Mutating a minibinder against a Bacillaceae DUF3942 family protein

Our target is a DUF3942 family protein from Bacillaceae: MDYKEKFTERARTYLNRIPDDEVIKIWSTEISSYFTELRQKIGNVKDPTYQCNASTSRSYIKMGGLELRFQTNNDNSSEEKNTISVMKLENGVSESLDLLVAKNGVLYSETTDKAFHVSFIEEYLTDVFGELLSL

We start from this minibinder of 78 residues: SVEADIAEFAAMINNPDAREREKAIRKTGKLIRRLERELRKKQAEKASGTGGSDTGEIIATLQSYIARLQVVLARLRQ

Let's look at the site, an acidic surface spanning strand, loop and helix, which the binder meets with its second helix. The target's strand offers Glu95, Ser96, Leu97 and Asp98, its loop Glu110 and Thr111, and its helix Glu123, Thr126 and Asp127. Every structure and outcome here is computed, and none has been measured in an experiment.

1. We begin by mutating the binder's arginine 33 to asparagine. The arginine forms salt bridges with the target's Glu95 and Asp127. The computed result is weaker binding, so we keep the starting design. No reliable binding pose emerges, but a short, neutral asparagine presumably cannot span those two acids.

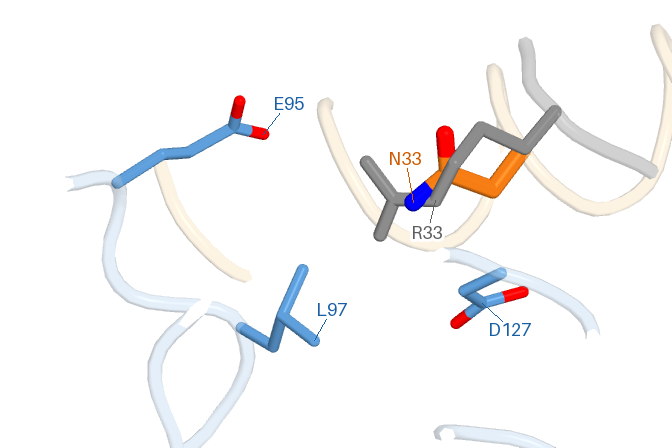
Arginine 33 to asparagine, with the old side chain in gray, the new one in orange, and target residues Glu95, Leu97 and Asp127 in blue. Here and below, any dashes link polar atoms that lie close in one sampled model; a bond that most other predictions lack is treated as absent in the text.

2. Next is lysine 30 to arginine, where the lysine pairs with the target's Glu123. Grafting this onto the starting design improves its predicted grip, and we carry it forward. Arg30 keeps the salt bridge and also rests against the target's Thr111 and Thr112. Its broader charged end probably fills this spot better.

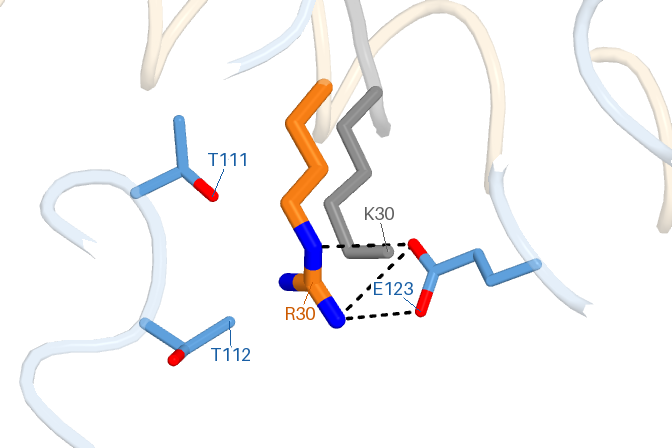
Lysine 30 to arginine, beside target residues Thr111, Thr112 and Glu123.

3. Now take arginine 26 to lysine, lysine 27 to threonine and arginine 30 to glycine. The old residues pair with the target's Glu110, Asp113 and Glu123, respectively, and lie against its strand and loop. These mutations would seem to leave predicted affinity far lower than in the best design so far, and we drop them. The binder cannot be placed with confidence. Lost charges and a helix-loosening glycine are plausible causes, though we cannot separate them.

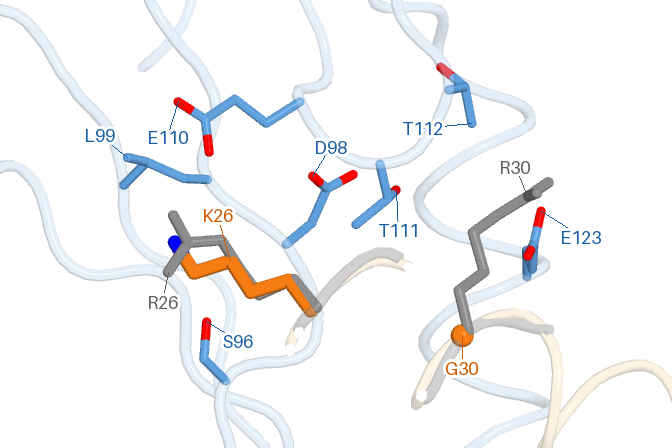
Arginine 26 to lysine and arginine 30 to glycine, overlaid on the earlier pose near the target's Asp98, Glu110 and Glu123.

4. Consider arginine 26 to histidine. The arginine lies along the target's Ser96, Asp98 and Leu99 and pairs with Glu110. With histidine in place, modelled binding falls sharply, so Arg26 stays. There is no dependable pose to inspect, but a stiff, polar ring may fit poorly against the strand.

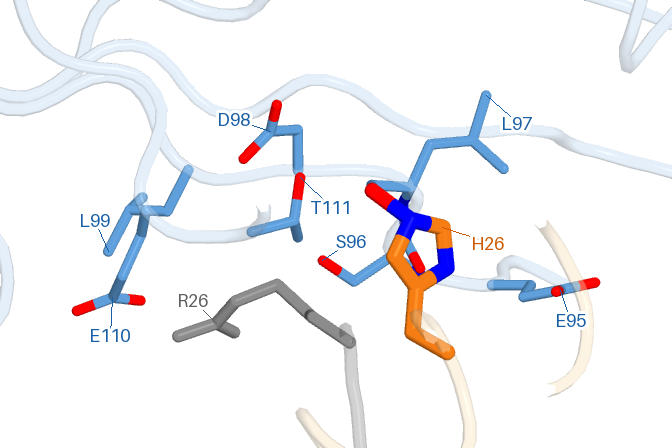
Arginine 26 to histidine, with the target's Glu95 through Leu99, Glu110 and Thr111.

5. This design combines lysine 23 to arginine with lysine 27 to proline. The lysines touch the target's Glu110 and Thr111, respectively, and both pair with its Asp113. The prediction is a probable impairment, and a large one, so neither is kept. The complex has no well-defined arrangement. I suspect the proline, which removes a charge and breaks helical hydrogen bonding, but it is not tested alone.

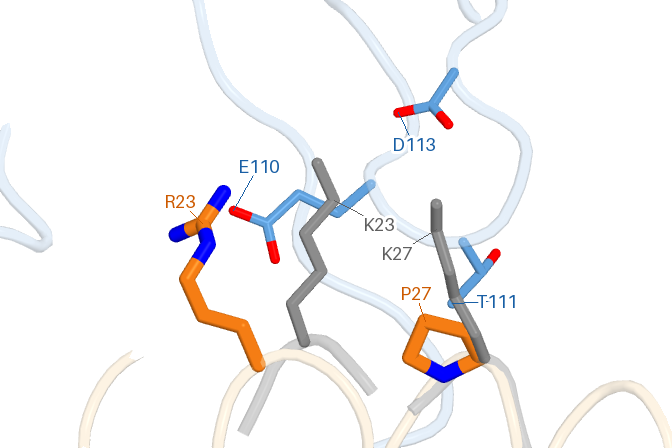
Lysine 23 to arginine and lysine 27 to proline, overlaid on the earlier pose by the target's Glu110, Thr111 and Asp113.

6. Here we change methionine 12 to lysine and arginine 37 to tyrosine. Met12, in the binder's first helix, makes no lasting target contact, while Arg37 touches the target's Thr126 and pairs with Asp127. Set against the best design so far, this variant is a stronger predicted binder, and both mutations go forward. Lys12 stays off the target, and Tyr37 rests on Thr126. The binder's Arg34 now pairs with Asp127 and touches Glu123, which may compensate for the lost salt bridge. Neither mutation can claim the credit alone.

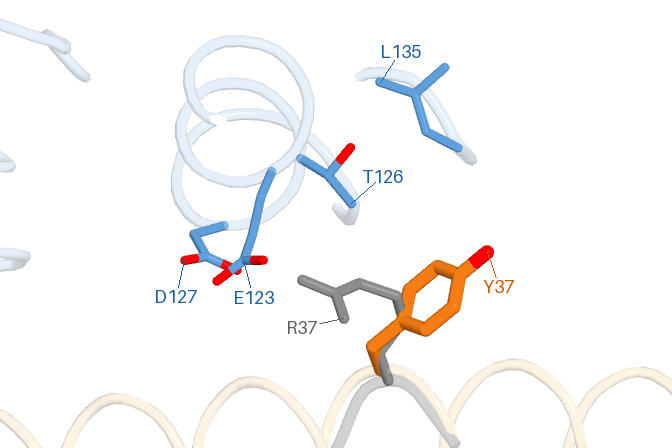
Arginine 37 to tyrosine, among target residues Glu123, Thr126, Asp127 and Leu135.

7. What about glutamate 22 to aspartate? This second-helix residue has no persistent partner on the target. Computed binding is essentially unaltered, so we retain glutamate. Asp22 finds no partner either, and although the binder's Lys23 gains a salt bridge to the target's Asp113, it brings no evident benefit.

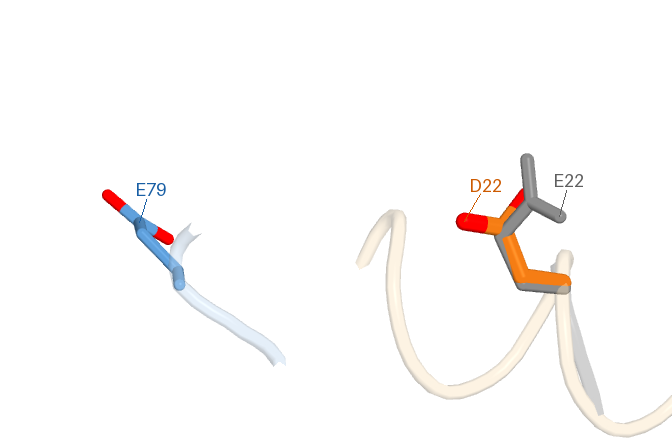
Glutamate 22 to aspartate, shown with the target's Glu79.

8. We turn to arginine 30 to glutamine. Recall that this arginine touches the target's Thr111 and Thr112 and pairs with Glu123. Putting glutamine into the best design so far greatly loosens its predicted grip, and we discard it. The binder shifts, with Gln30 now against the target's Asp127. Some contacts form elsewhere, but the binder's Lys27 loses its bridge to Asp113, and its Arg33 loses a hydrogen bond to the target's Leu97 backbone. A positive charge at position 30 probably helps hold the helix in register.

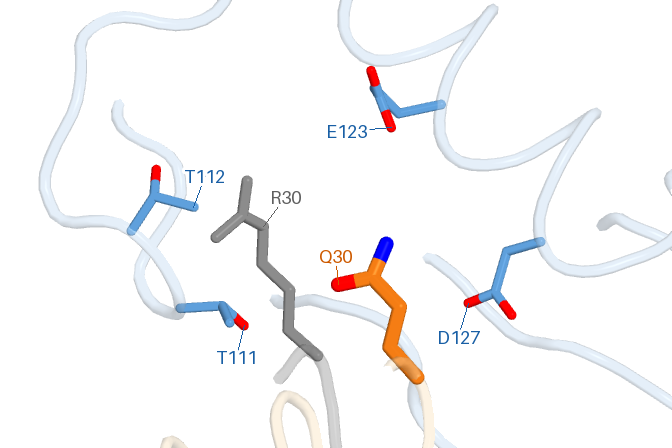
Arginine 30 to glutamine, with target residues Thr111, Thr112, Glu123 and Asp127.

9. Now we combine glutamate 22 to alanine, arginine 26 to leucine and leucine 35 to histidine. Of these, only Arg26 consistently engages the target, hydrogen bonding to Ser96, touching Asp98 and Leu99, and pairing with Glu110. It would seem that predicted affinity ends up higher, and all three are carried forward. Leu26 sits against Ser96 and Asp98, while Ala22 and His35 make no regular contact. Perhaps leucine replaces arginine's hydrocarbon stem in a way histidine cannot. That salt bridge is dispensable here, but we cannot assign the gain to one mutation.

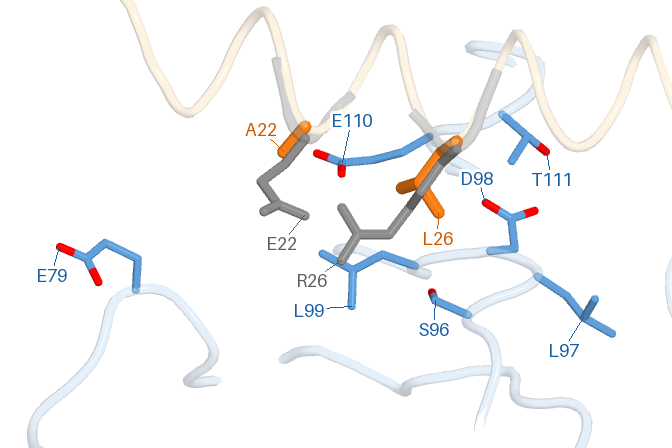
Arginine 26 to leucine and glutamate 22 to alanine, with the target's Glu79, Ser96, Asp98 and Glu110.

10. Take arginine 33 to tyrosine. The arginine bridges the target's Glu95 and Asp127, leans on Leu97 and hydrogen bonds to its backbone. With tyrosine in place, expected binding falls steeply, so arginine remains. The binder's placement is uncertain. Tyrosine is large but, like asparagine, uncharged, which suggests that bulk cannot substitute for arginine's polar network.

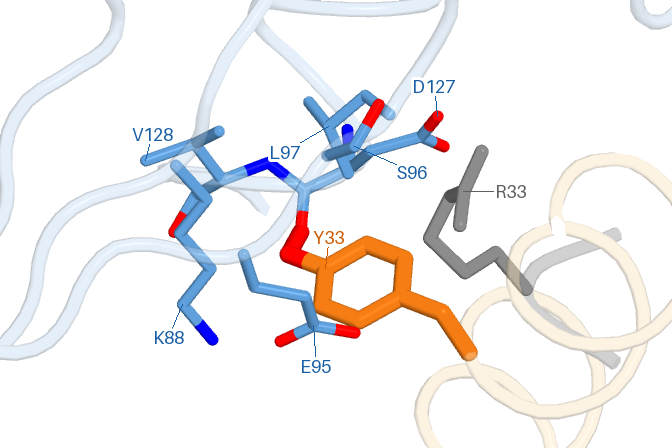
Arginine 33 to tyrosine, near target residues Lys88, Glu95, Leu97 and Asp127.

11. In the binder's third helix we try arginine 75 to glutamine, at a position with no sustained target contact. The prediction is a probable wash, and we leave it behind. Glutamine does not engage the target either, which likely explains the indifference.

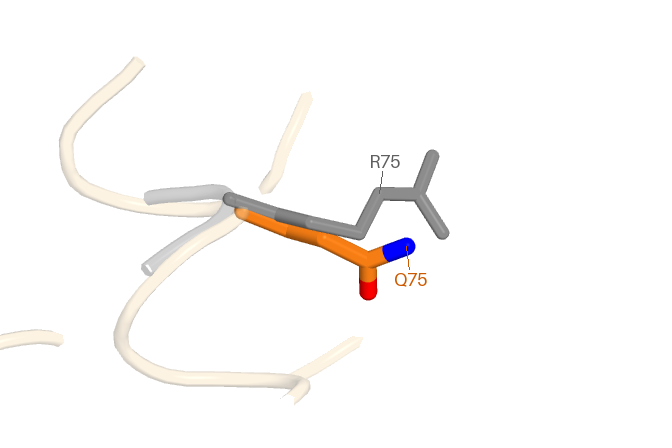
Arginine 75 to glutamine, with no target residue near enough to draw.

12. This design joins aspartate 54 to asparagine, in a binder loop, with leucine 62 to asparagine and arginine 75 to glutamine, in the third helix. None of the old residues holds onto the target. Against the best design so far, it is a far weaker predicted binder and is dropped. The pose changes, though the new residues also lack stable contacts, so direct interactions don't explain the loss. A polar residue replacing Leu62 might disturb the binder's own core.

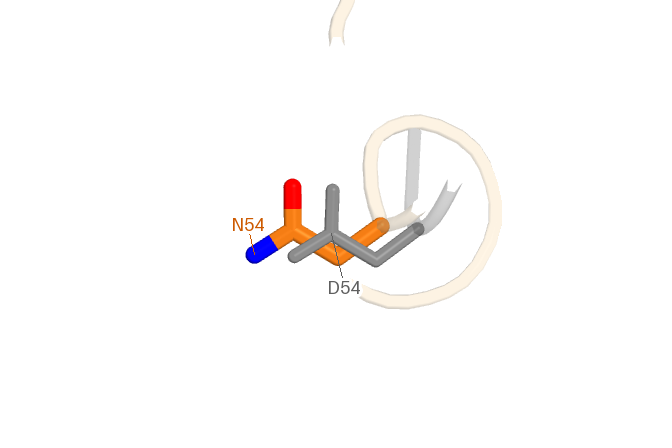
Aspartate 54 to asparagine, with the old binder overlaid on the new pose and no target residue nearby.

13. Next come lysine 23 to arginine, arginine 30 to serine and arginine 40 to tyrosine. Lys23 touches the target's Glu110, Arg30 its Thr111, Thr112 and Glu123, and Arg40 its Gly130 and Glu131. Computed binding is much weaker, and we keep none of them. The binder sits differently, with Arg23 pairing with the target's Glu95, and Ser30 and Tyr40 disengaged. Losing Arg30 is a likely contributor, given the glutamine result, but the other mutations may matter too.

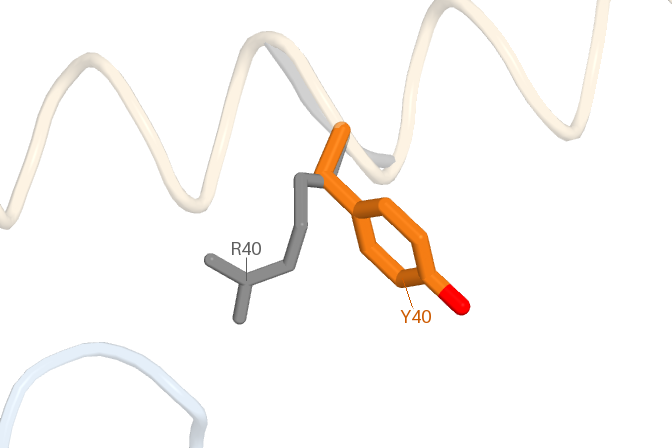
Arginine 40 to tyrosine, with the old binder overlaid on the new pose and no target residue in drawing range.

14. Consider leucine 26 to methionine, lysine 27 to valine and arginine 33 to glutamate. Leu26 meets the target's Ser96 and Asp98, Lys27 its Thr111 and Asp113, and Arg33 its Glu95, Leu97 and Asp127. Grafting these onto the best design so far severely loosens its modelled grip, so we set them aside. No trustworthy pose results. A glutamate between two target acids is probably repelled, though its share of the loss is unknown.

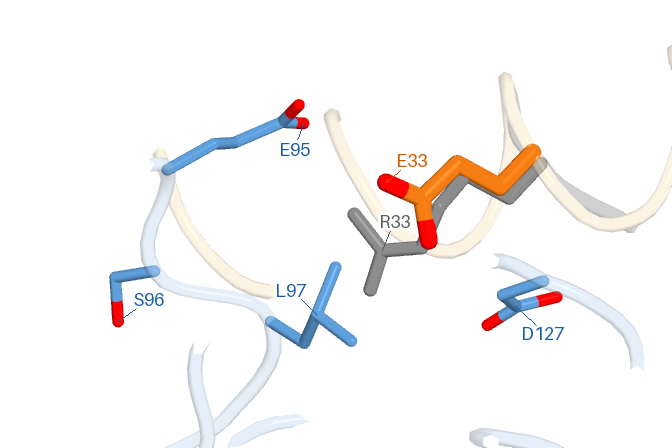
Arginine 33 to glutamate, overlaid on the earlier pose beside the target's Glu95, Ser96, Leu97 and Asp127.

15. Now we try valine 2 to threonine, glycine 52 to alanine and glutamate 57 to glutamine. They sit in the binder's first helix, a loop and its third helix, without lasting target contacts. Predicted affinity would seem to stay about where it was, and they are not adopted. The new residues also lie outside the interface, where such modest changes are apparently tolerated.

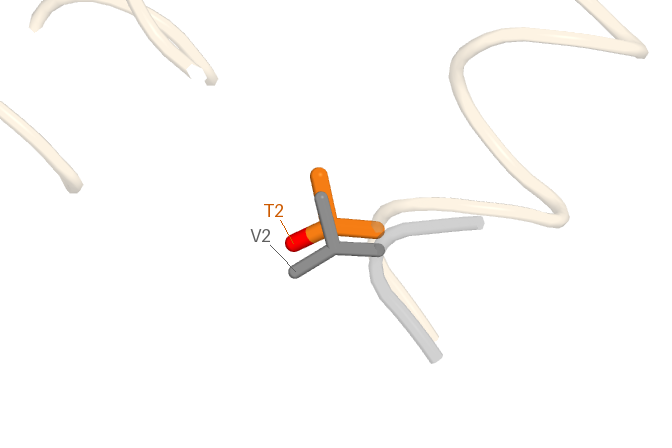
Valine 2 to threonine, with no target residue close enough to show.

16. Here is aspartate 54 to asparagine by itself, at a loop position with no regular target partner. With asparagine in place, predicted binding stays about level, so we keep aspartate. Asn54 gains no contact. Since this mutation and arginine 75 to glutamine are each neutral alone, leucine 62 to asparagine becomes the likeliest cause of the loss in design 12.

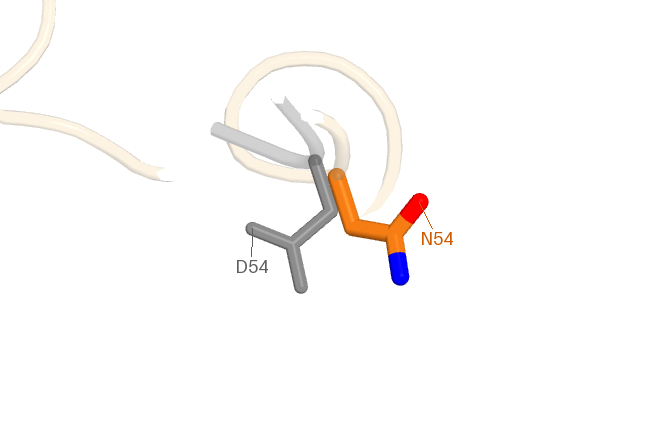
Aspartate 54 to asparagine, with no target residue close enough to appear.

The best design overall is design 9, predicted to bind far better than the start, with a confidently modelled interface. It carries Lys12, Ala22, Leu26, Arg30, His35 and Tyr37, and its sequence is: SVEADIAEFAAKINNPDARERAKAILKTGRLIRRHEYELRKKQAEKASGTGGSDTGEIIATLQSYIARLQVVLARLRQ

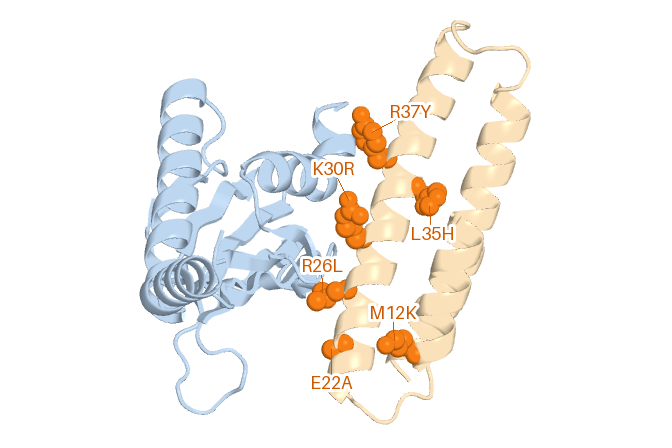
The whole final complex, with the target in pale blue, the binder in pale orange, and side chains that differ from the start as orange spheres.

So what does this target want? The predictions favor a helix that presents long, positive side chains to its acids. Above all, they favor arginine at binder position 30, against the target's Thr111, Thr112 and Glu123, and arginine at 33, linking its Glu95, Asp127 and Leu97 backbone. Around these, the binder's Arg19 and Lys23 meet the target's Glu110, Lys27 meets Asp113, and Arg34 meets Glu123 and Asp127. Farther along, the binder's Arg40 touches the target's Gly130 and Glu131, and Lys41 hydrogen bonds to its Leu135 backbone.

Not every contact needs a charge. The favored design has leucine at 26 on the target's strand and tyrosine at 37 on its Thr126, although each arrives alongside other mutations. The predictions argue against uncharged or acidic replacements at 30 and 33, and against histidine at 26. With less certainty, they also warn against proline within the binding helix and a polar residue in place of the binder's Leu62.